# Reworking a minibinder against very short patch repair endonuclease

The target was very short patch repair endonuclease, a bacterial enzyme that nicks DNA at T:G mismatches.

Target sequence: MTVAESDERTDVLTEEQRRRCMAANKGRNTKPELLLRKKLWSLGLRYRIGHNLPGRPDIVFVSRRLAIFVDGCFWHRCPEHFRMPKTNHDFWERKISRNVSRDAEVTAQLAAAGWQVLRIWEHELRQDFDGVVIRIQRTIGQ

The starting binder, a helical miniprotein of 79 residues: QGLEDLPPEERKEATLKHESFRQMIQEAIEKARREGNHRKERQLKALLKFLDRKYYSGLLTEAVVNEINSELMDIIQAQ

Computed backbone of the complex, before any changes:
Amino acid sequence: MTVAESDERTDVLTEEQRRRCMAANKGRNTKPELLLRKKLWSLGLRYRIGHNLPGRPDIVFVSRRLAIFVDGCFWHRCPEHFRMPKTNHDFWERKISRNVSRDAEVTAQLAAAGWQVLRIWEHELRQDFDGVVIRIQRTIGQ
Amino acid sequence: QGLEDLPPEERKEATLKHESFRQMIQEAIEKARREGNHRKERQLKALLKFLDRKYYSGLLTEAVVNEINSELMDIIQAQ
């Protein structure tokens, strides 16, 4: 099974289903996000999670006033990976439009409060993990 | 336990998500079958099974939907 057969798990082999369940229940701690956080920590970059800011950024560097969001490609209308479902169109249009509008509002609120905002597509972590890490390092070094 | 343990509004949304993604995956299965792409067909059937399992377990959350969408797109775009 493609989803279950991936070797991109973090720990114990029976973990595939358990890991997906944990990520699904929280809605934020996805596998790519967890790998990113582990990598950043190993590089000595000290972030906070759960920091109380508009939009509840996934990763926050408080002293650098940098807020990082890892956006799911479907829910945030990624140009490459979003496809509008054919059924239940009004439900999806309303839900996705609200997410996109909220993303813009949150980014503007953070910027007005002096925060730099970096929004990363989840697919970028899957396809170019190292490139994302470099982009974050350059942003922090500015 | 499972789907029936969800609050009514969450259960209603889960059903809408399930209906939409089940249809999207079924359409992809039919296309793979018409093209004779047995590997892709097998992968999509497994993804459909995963979707159904999450739905009936009451675990078809936004994060799971996003994961299913990502896998669907990866499978469709392979080769």

The site combined loop and helix. The binder's helix 1 lay against the target's P85 to N88 loop and its helical residues F91, W92 and K95, while helices 1 and 3 both met the target's loop aromatics F74 and W75.

All structures and binding outcomes here were computed, with no experimental measurements behind them. Each variant was compared with the parent sequence, meaning the best design up to that point, and a change was carried forward only where stated.

## E13D

When it came to E13D, predicted binding got far worse. In the parent sequence, E13 on helix 1 rested against the target's F91 and formed a salt bridge with its K95. The variant could not be placed reliably, so its contacts were unknown. Aspartate keeps the charge but is one methylene shorter, which suggested that reach mattered here.

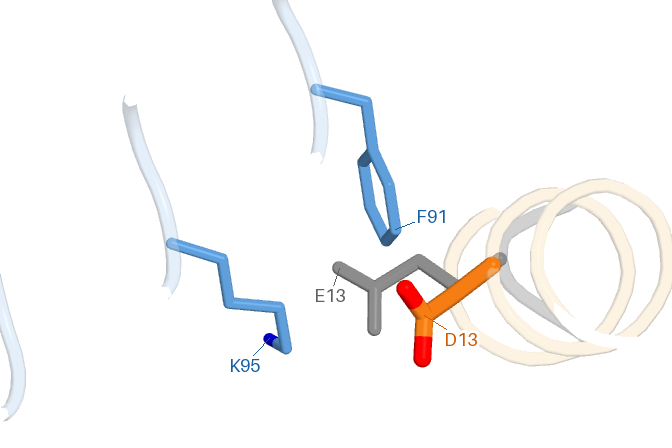
E13D overlaid on the parent's pose near target F91 and K95, with the old side chain gray, the new one orange and target residues blue. Only one of the repeated predictions is pictured each time, with dashes for its possible hydrogen bonds; the text counts only contacts that most of the models share.

## E62R

The E62R substitution sharply reduced predicted affinity. E62 on helix 3 had lain against the target's W75, hydrogen-bonded to it through the binder's backbone, and paired with target K95. No dependable complex emerged with arginine. Putting a positive charge where an acid had faced a lysine plausibly turned attraction into repulsion.

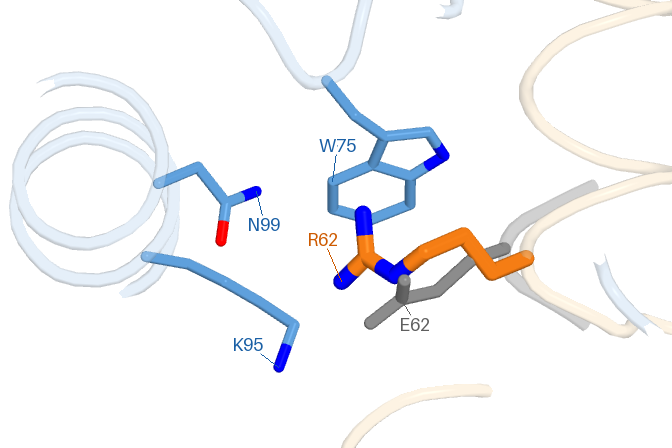
E62R overlaid on the parent's pose, with target W75, K95 and N99.

## R53M

The bottom line on R53M was much poorer predicted binding. R53 sat on helix 2 and had no lasting contact with the target, yet the variant had no trustworthy binding mode. The contacts did not explain this, though the arginine may have supported the binder's own fold.

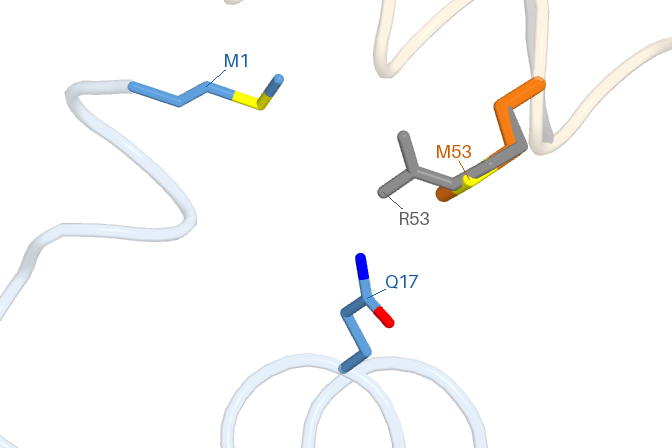
R53M overlaid on the parent's pose, with target M1 and Q17.

## R53P

With R53P swapped in, the design ended up a far weaker binder in the model. Again there was no stable target contact to lose, and the variant's placement was uncertain. Proline lacks the amide hydrogen a helix relies on, but methionine had also fared badly, so losing arginine may have been the shared cause.

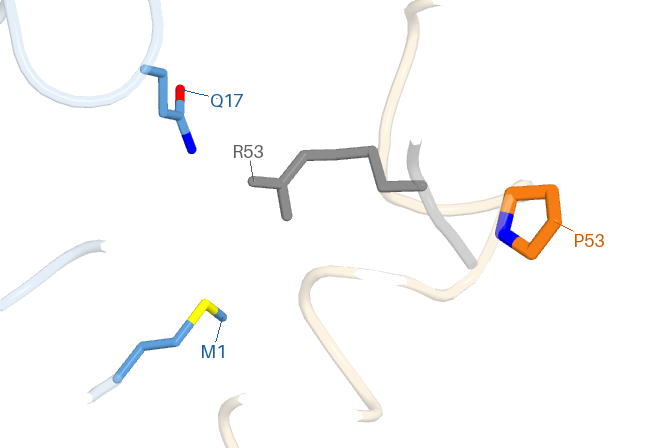
R53P overlaid on the parent's pose, with target M1 and Q17.

## Q43L

Relative to the parent sequence, Q43L was predicted to strongly disfavor complex formation. Q43, also on helix 2, made no persistent contact with the target, and the leucine variant found no convincing position. The interface offered no explanation, a reminder that residues outside it are not automatically free to change.

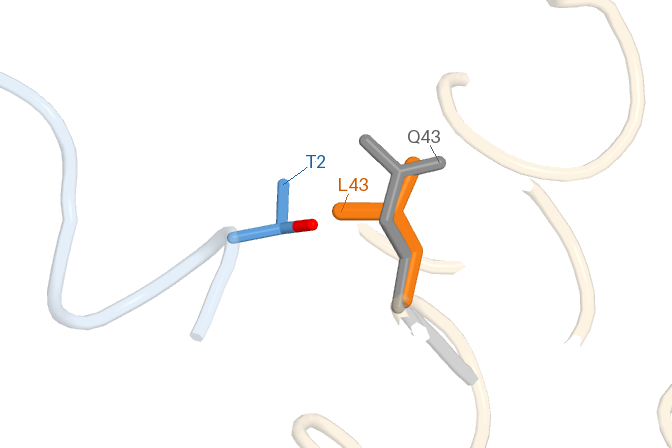
Q43L overlaid on the parent's pose, with target T2.

## E62P

The E62P variant's modelled grip on the target was far looser than before. Where the binder's glutamate had engaged target W75 and K95, proline left no reliable complex to inspect. Like arginine, it removed the negative charge, and it may also have distorted the backbone that bonded to W75.

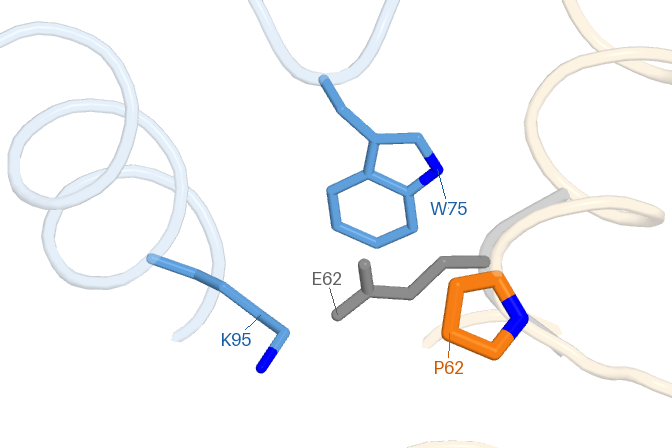
E62P overlaid on the parent's pose, with target W75 and K95.

## Q43Y

As for Q43Y, predicted binding got worse. The binder's glutamine had no regular partner on the target, and the tyrosine variant's position was unresolved. The loss was smaller than with leucine. Both replacements were more hydrophobic than glutamine, hinting at a preference for polarity that the contacts could not confirm.

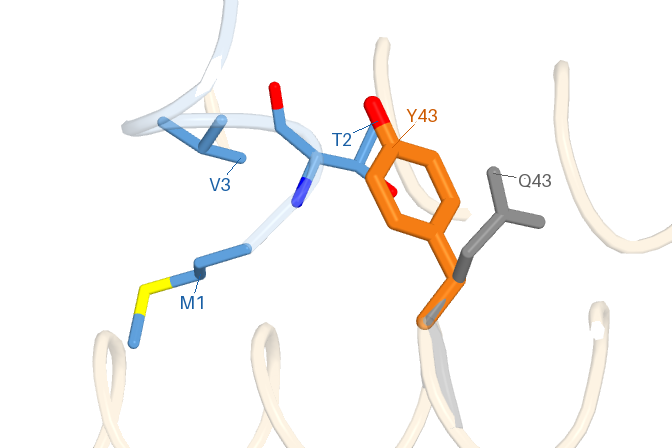
Q43Y overlaid on the parent's pose, with target M1, T2 and V3.

## E62D

The E62D substitution enhanced predicted affinity. The binder's D62 kept the packing and backbone hydrogen bond with target W75 and the salt bridge with target K95, while the binder shifted on the site. Read alongside arginine and proline, this suggested that the position suited an acid, with the shorter one perhaps allowing a better fit. E62D entered the parent sequence.

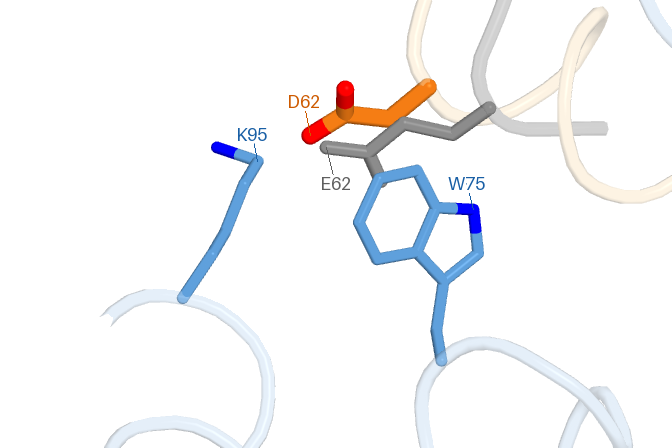
E62D beside target W75 and K95.

## N69F

For N69F, the bottom line was improved predicted binding. N69 on helix 3 had touched only the target's F74. Phenylalanine kept that contact and reached target H81 and F82 as well. The binder moved, and a salt bridge between its E71 and target R20 was lost. Setting a broad ring among aromatic neighbors probably outweighed that cost. N69F was carried forward with E62D.

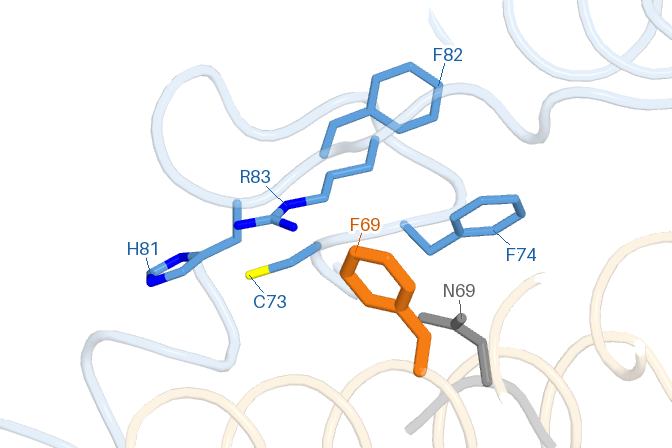
N69F with target C73, F74, H81, F82 and R83.

## F21Y

Swapping in F21Y gave what was predicted to be a much weaker binder. F21 on helix 1 had nestled against the target's F74 and W92, whereas the variant could not be positioned with confidence. Tyrosine adds only a hydroxyl, which may have been crowded or left without a hydrogen-bond partner among those rings.

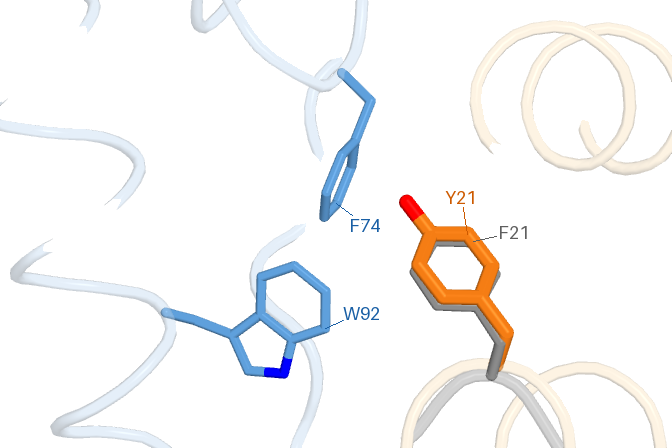
F21Y overlaid on the parent's pose, with target F74 and W92.

## A63K

Compared with the parent sequence, A63K seemed to leave modelled complex formation about the same. A63 on helix 3 only grazed the target's A24 and N25. The binder shifted, but lysine found no consistent partner, so its charge apparently added little. Alanine stayed.

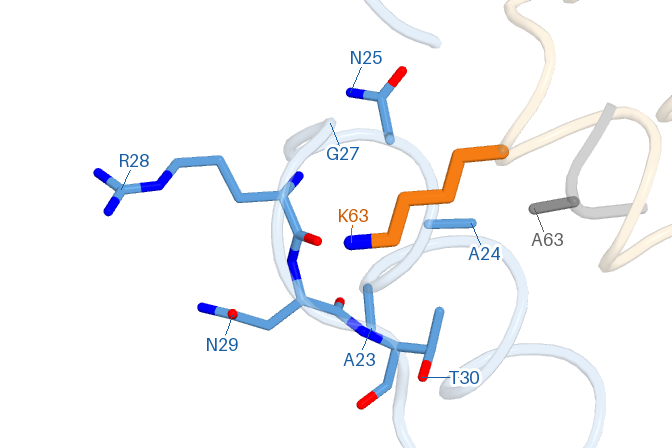
A63K with nearby target residues, including A24, N25 and R28.

## N66E

The N66E variant's predicted grip was tighter than before. N66 on helix 3 had lain against the target's G72 and W75 and hydrogen-bonded to its E122. Glutamate kept that packing, extended it to target F74, and formed hydrogen bonds to the backbone of target C73, F74 and W75. The binder's S70 also gained a hydrogen bond to target R126.

A carboxylate is a good acceptor for the backbone NH groups of a loop, and that fit likely outweighed having the negative target E122 close by. The parent sequence became E62D + N66E + N69F.

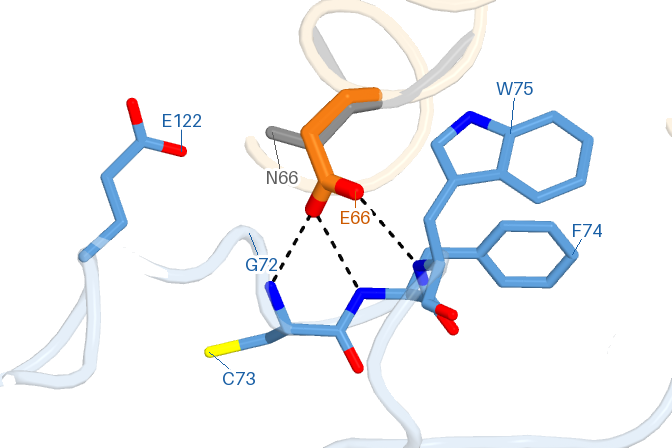
N66E with target G72, C73, F74, W75 and E122.

## Q23H

When it came to Q23H, predicted binding stayed about where it was. Q23 on helix 1 brushed the target's K86 and T87, and histidine settled more fully against both. The added contact brought no evident benefit, and glutamine was retained.

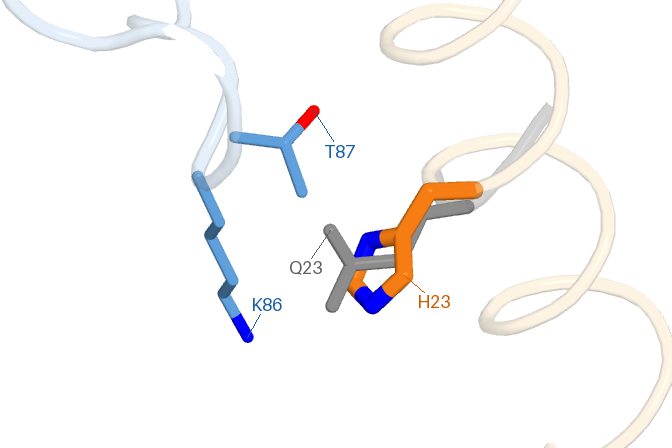
Q23H beside target K86 and T87.

## F69L

The F69L substitution reduced computed affinity. The binder's F69 by then contacted target C73, F74, H81 and F82, but leucine reached only F74. As the binder shifted, its M24 left target P85, its V65 left target F74, and its D62 lost the backbone hydrogen bond to target W75.

Binder D62 regained a salt bridge with target K95 that had lapsed in the parent sequence, and binder E66 packed and paired with target R28. These gains apparently could not replace the ring's broad coverage and the other lost contacts.

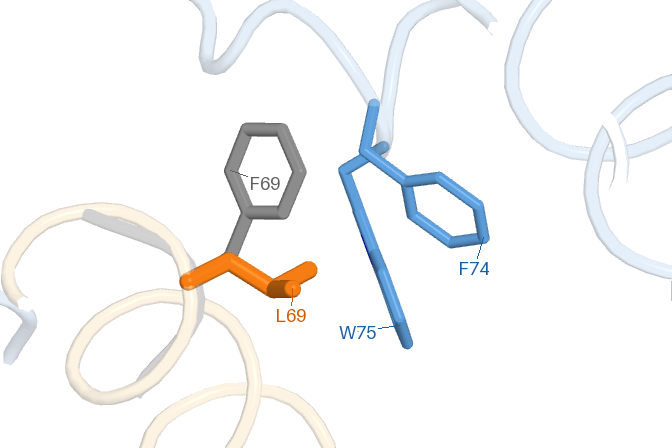
F69L with target F74 and W75, the parent overlaid on the variant's pose.

## S20M

S20M came down to much poorer predicted binding. S20 on helix 1 had tucked against the target's P85 and W92 while hydrogen-bonding to its T87, N88 and W92. Methionine touched target F74, P85 and W92 but made none of those bonds.

The binder moved, its L16 and E19 lost their hydrogen bonds to target N88, and its K17 left target F91, although its D62 again paired with target K95. A long nonpolar side chain seemed to disrupt a network organized around a small hydroxyl.

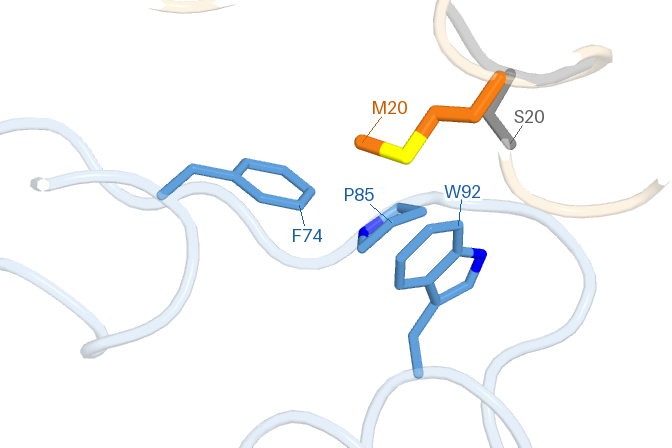
S20M with target F74, P85 and W92, the parent overlaid on the variant's pose.

## F21I

With F21I in place, the design ended up a weaker binder in the model. The binder's phenylalanine had spanned target F74 and W92, while isoleucine held only W92. The binder shifted and recovered the salt bridge from its D62 to target K95, without making up the loss. Together with tyrosine, this pointed to a need for a flat, wholly nonpolar ring.

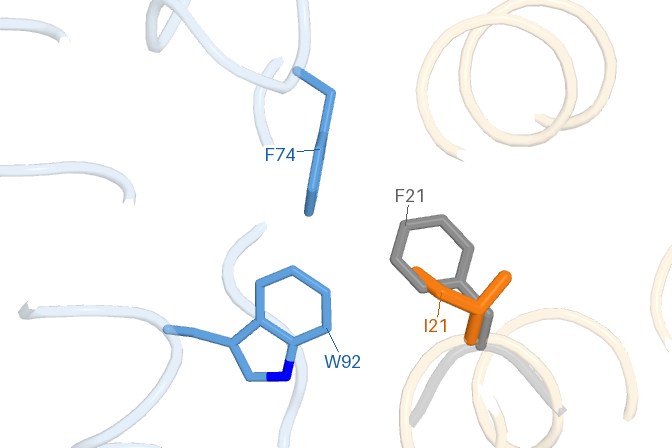
F21I with target F74 and W92, the parent overlaid on the variant's pose.

## A63M

Relative to the parent sequence, A63M appeared to leave predicted complex formation essentially unaffected. The binder's A63 now lightly skimmed target G27, and methionine formed no lasting contact. As with lysine, the side chain seemed to contribute little to the interface, and the change was not kept.

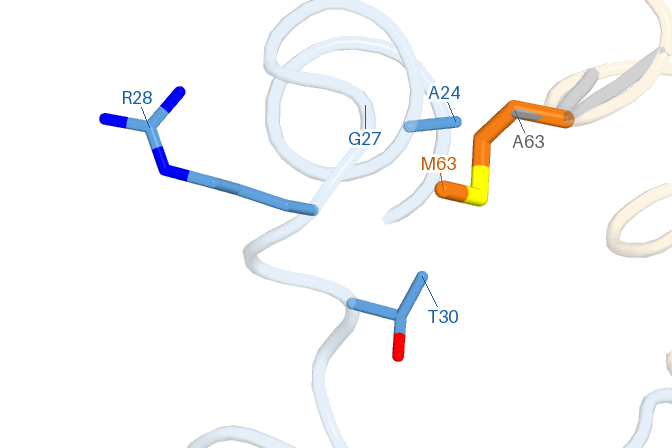
A63M with target A24, G27, R28 and T30, the parent overlaid on the variant's pose.

## M73I

The M73I variant's computed grip was not appreciably tighter or looser than before. M73 on helix 3 leaned on the target's R83. Isoleucine kept that contact and added target H81 as the binder shifted. Either hydrophobic side chain seemed adequate, and methionine remained.

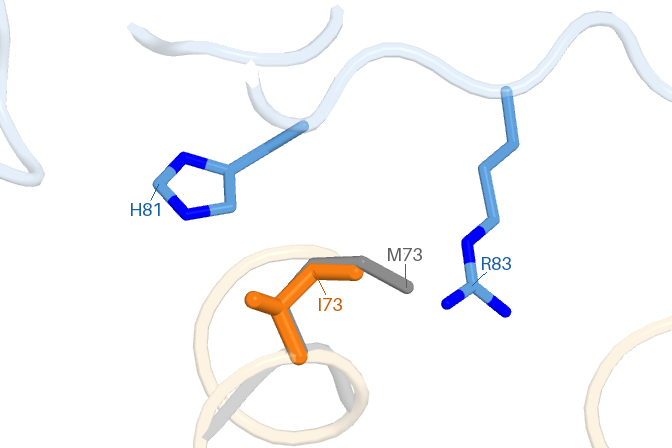
M73I with target H81 and R83, the parent overlaid on the variant's pose.

## The resulting design

The best design was E62D + N66E + N69F, with all three changes on helix 3. It was predicted to bind far better than the starting binder, and its interface was modelled with confidence.

Final sequence: QGLEDLPPEERKEATLKHESFRQMIQEAIEKARREGNHRKERQLKALLKFLDRKYYSGLLTDAVVEEIFSELMDIIQAQ

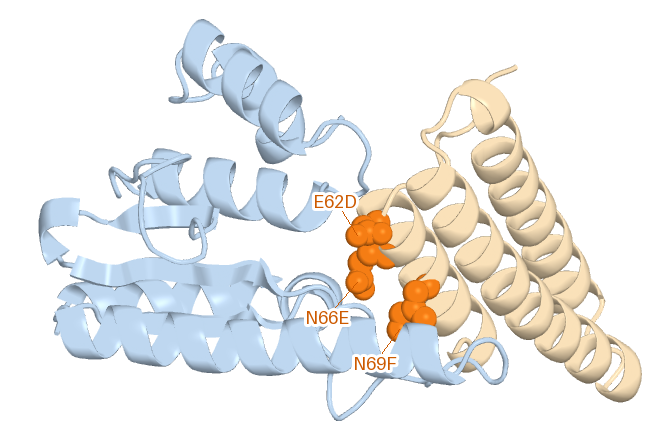
The whole final complex, with the target pale blue, the binder pale orange and the side chains of E62D + N66E + N69F as orange spheres.

## What this target wanted from a binder

On binder helix 1, the predictions favored glutamate at 13 to reach target F91 and K95, a small hydrogen-bonding serine at 20 for target T87, N88 and W92, and phenylalanine at 21 to span target F74 and W92. On helix 3, they favored aspartate at 62 beside target W75, glutamate at 66 to engage the target's C73 to W75 backbone, and an aromatic ring at 69 against target F74, H81 and F82.

Binder positions 23, 63 and 73 tolerated the replacements tried. The predictions argued against shortening the acid at 13, putting nonpolar bulk at 20, adding a hydroxyl at 21, trading the rings at 21 or 69 for branched aliphatic side chains, and placing arginine or proline at 62. They also favored keeping the binder's Q43 and R53, even though neither held on to the target directly.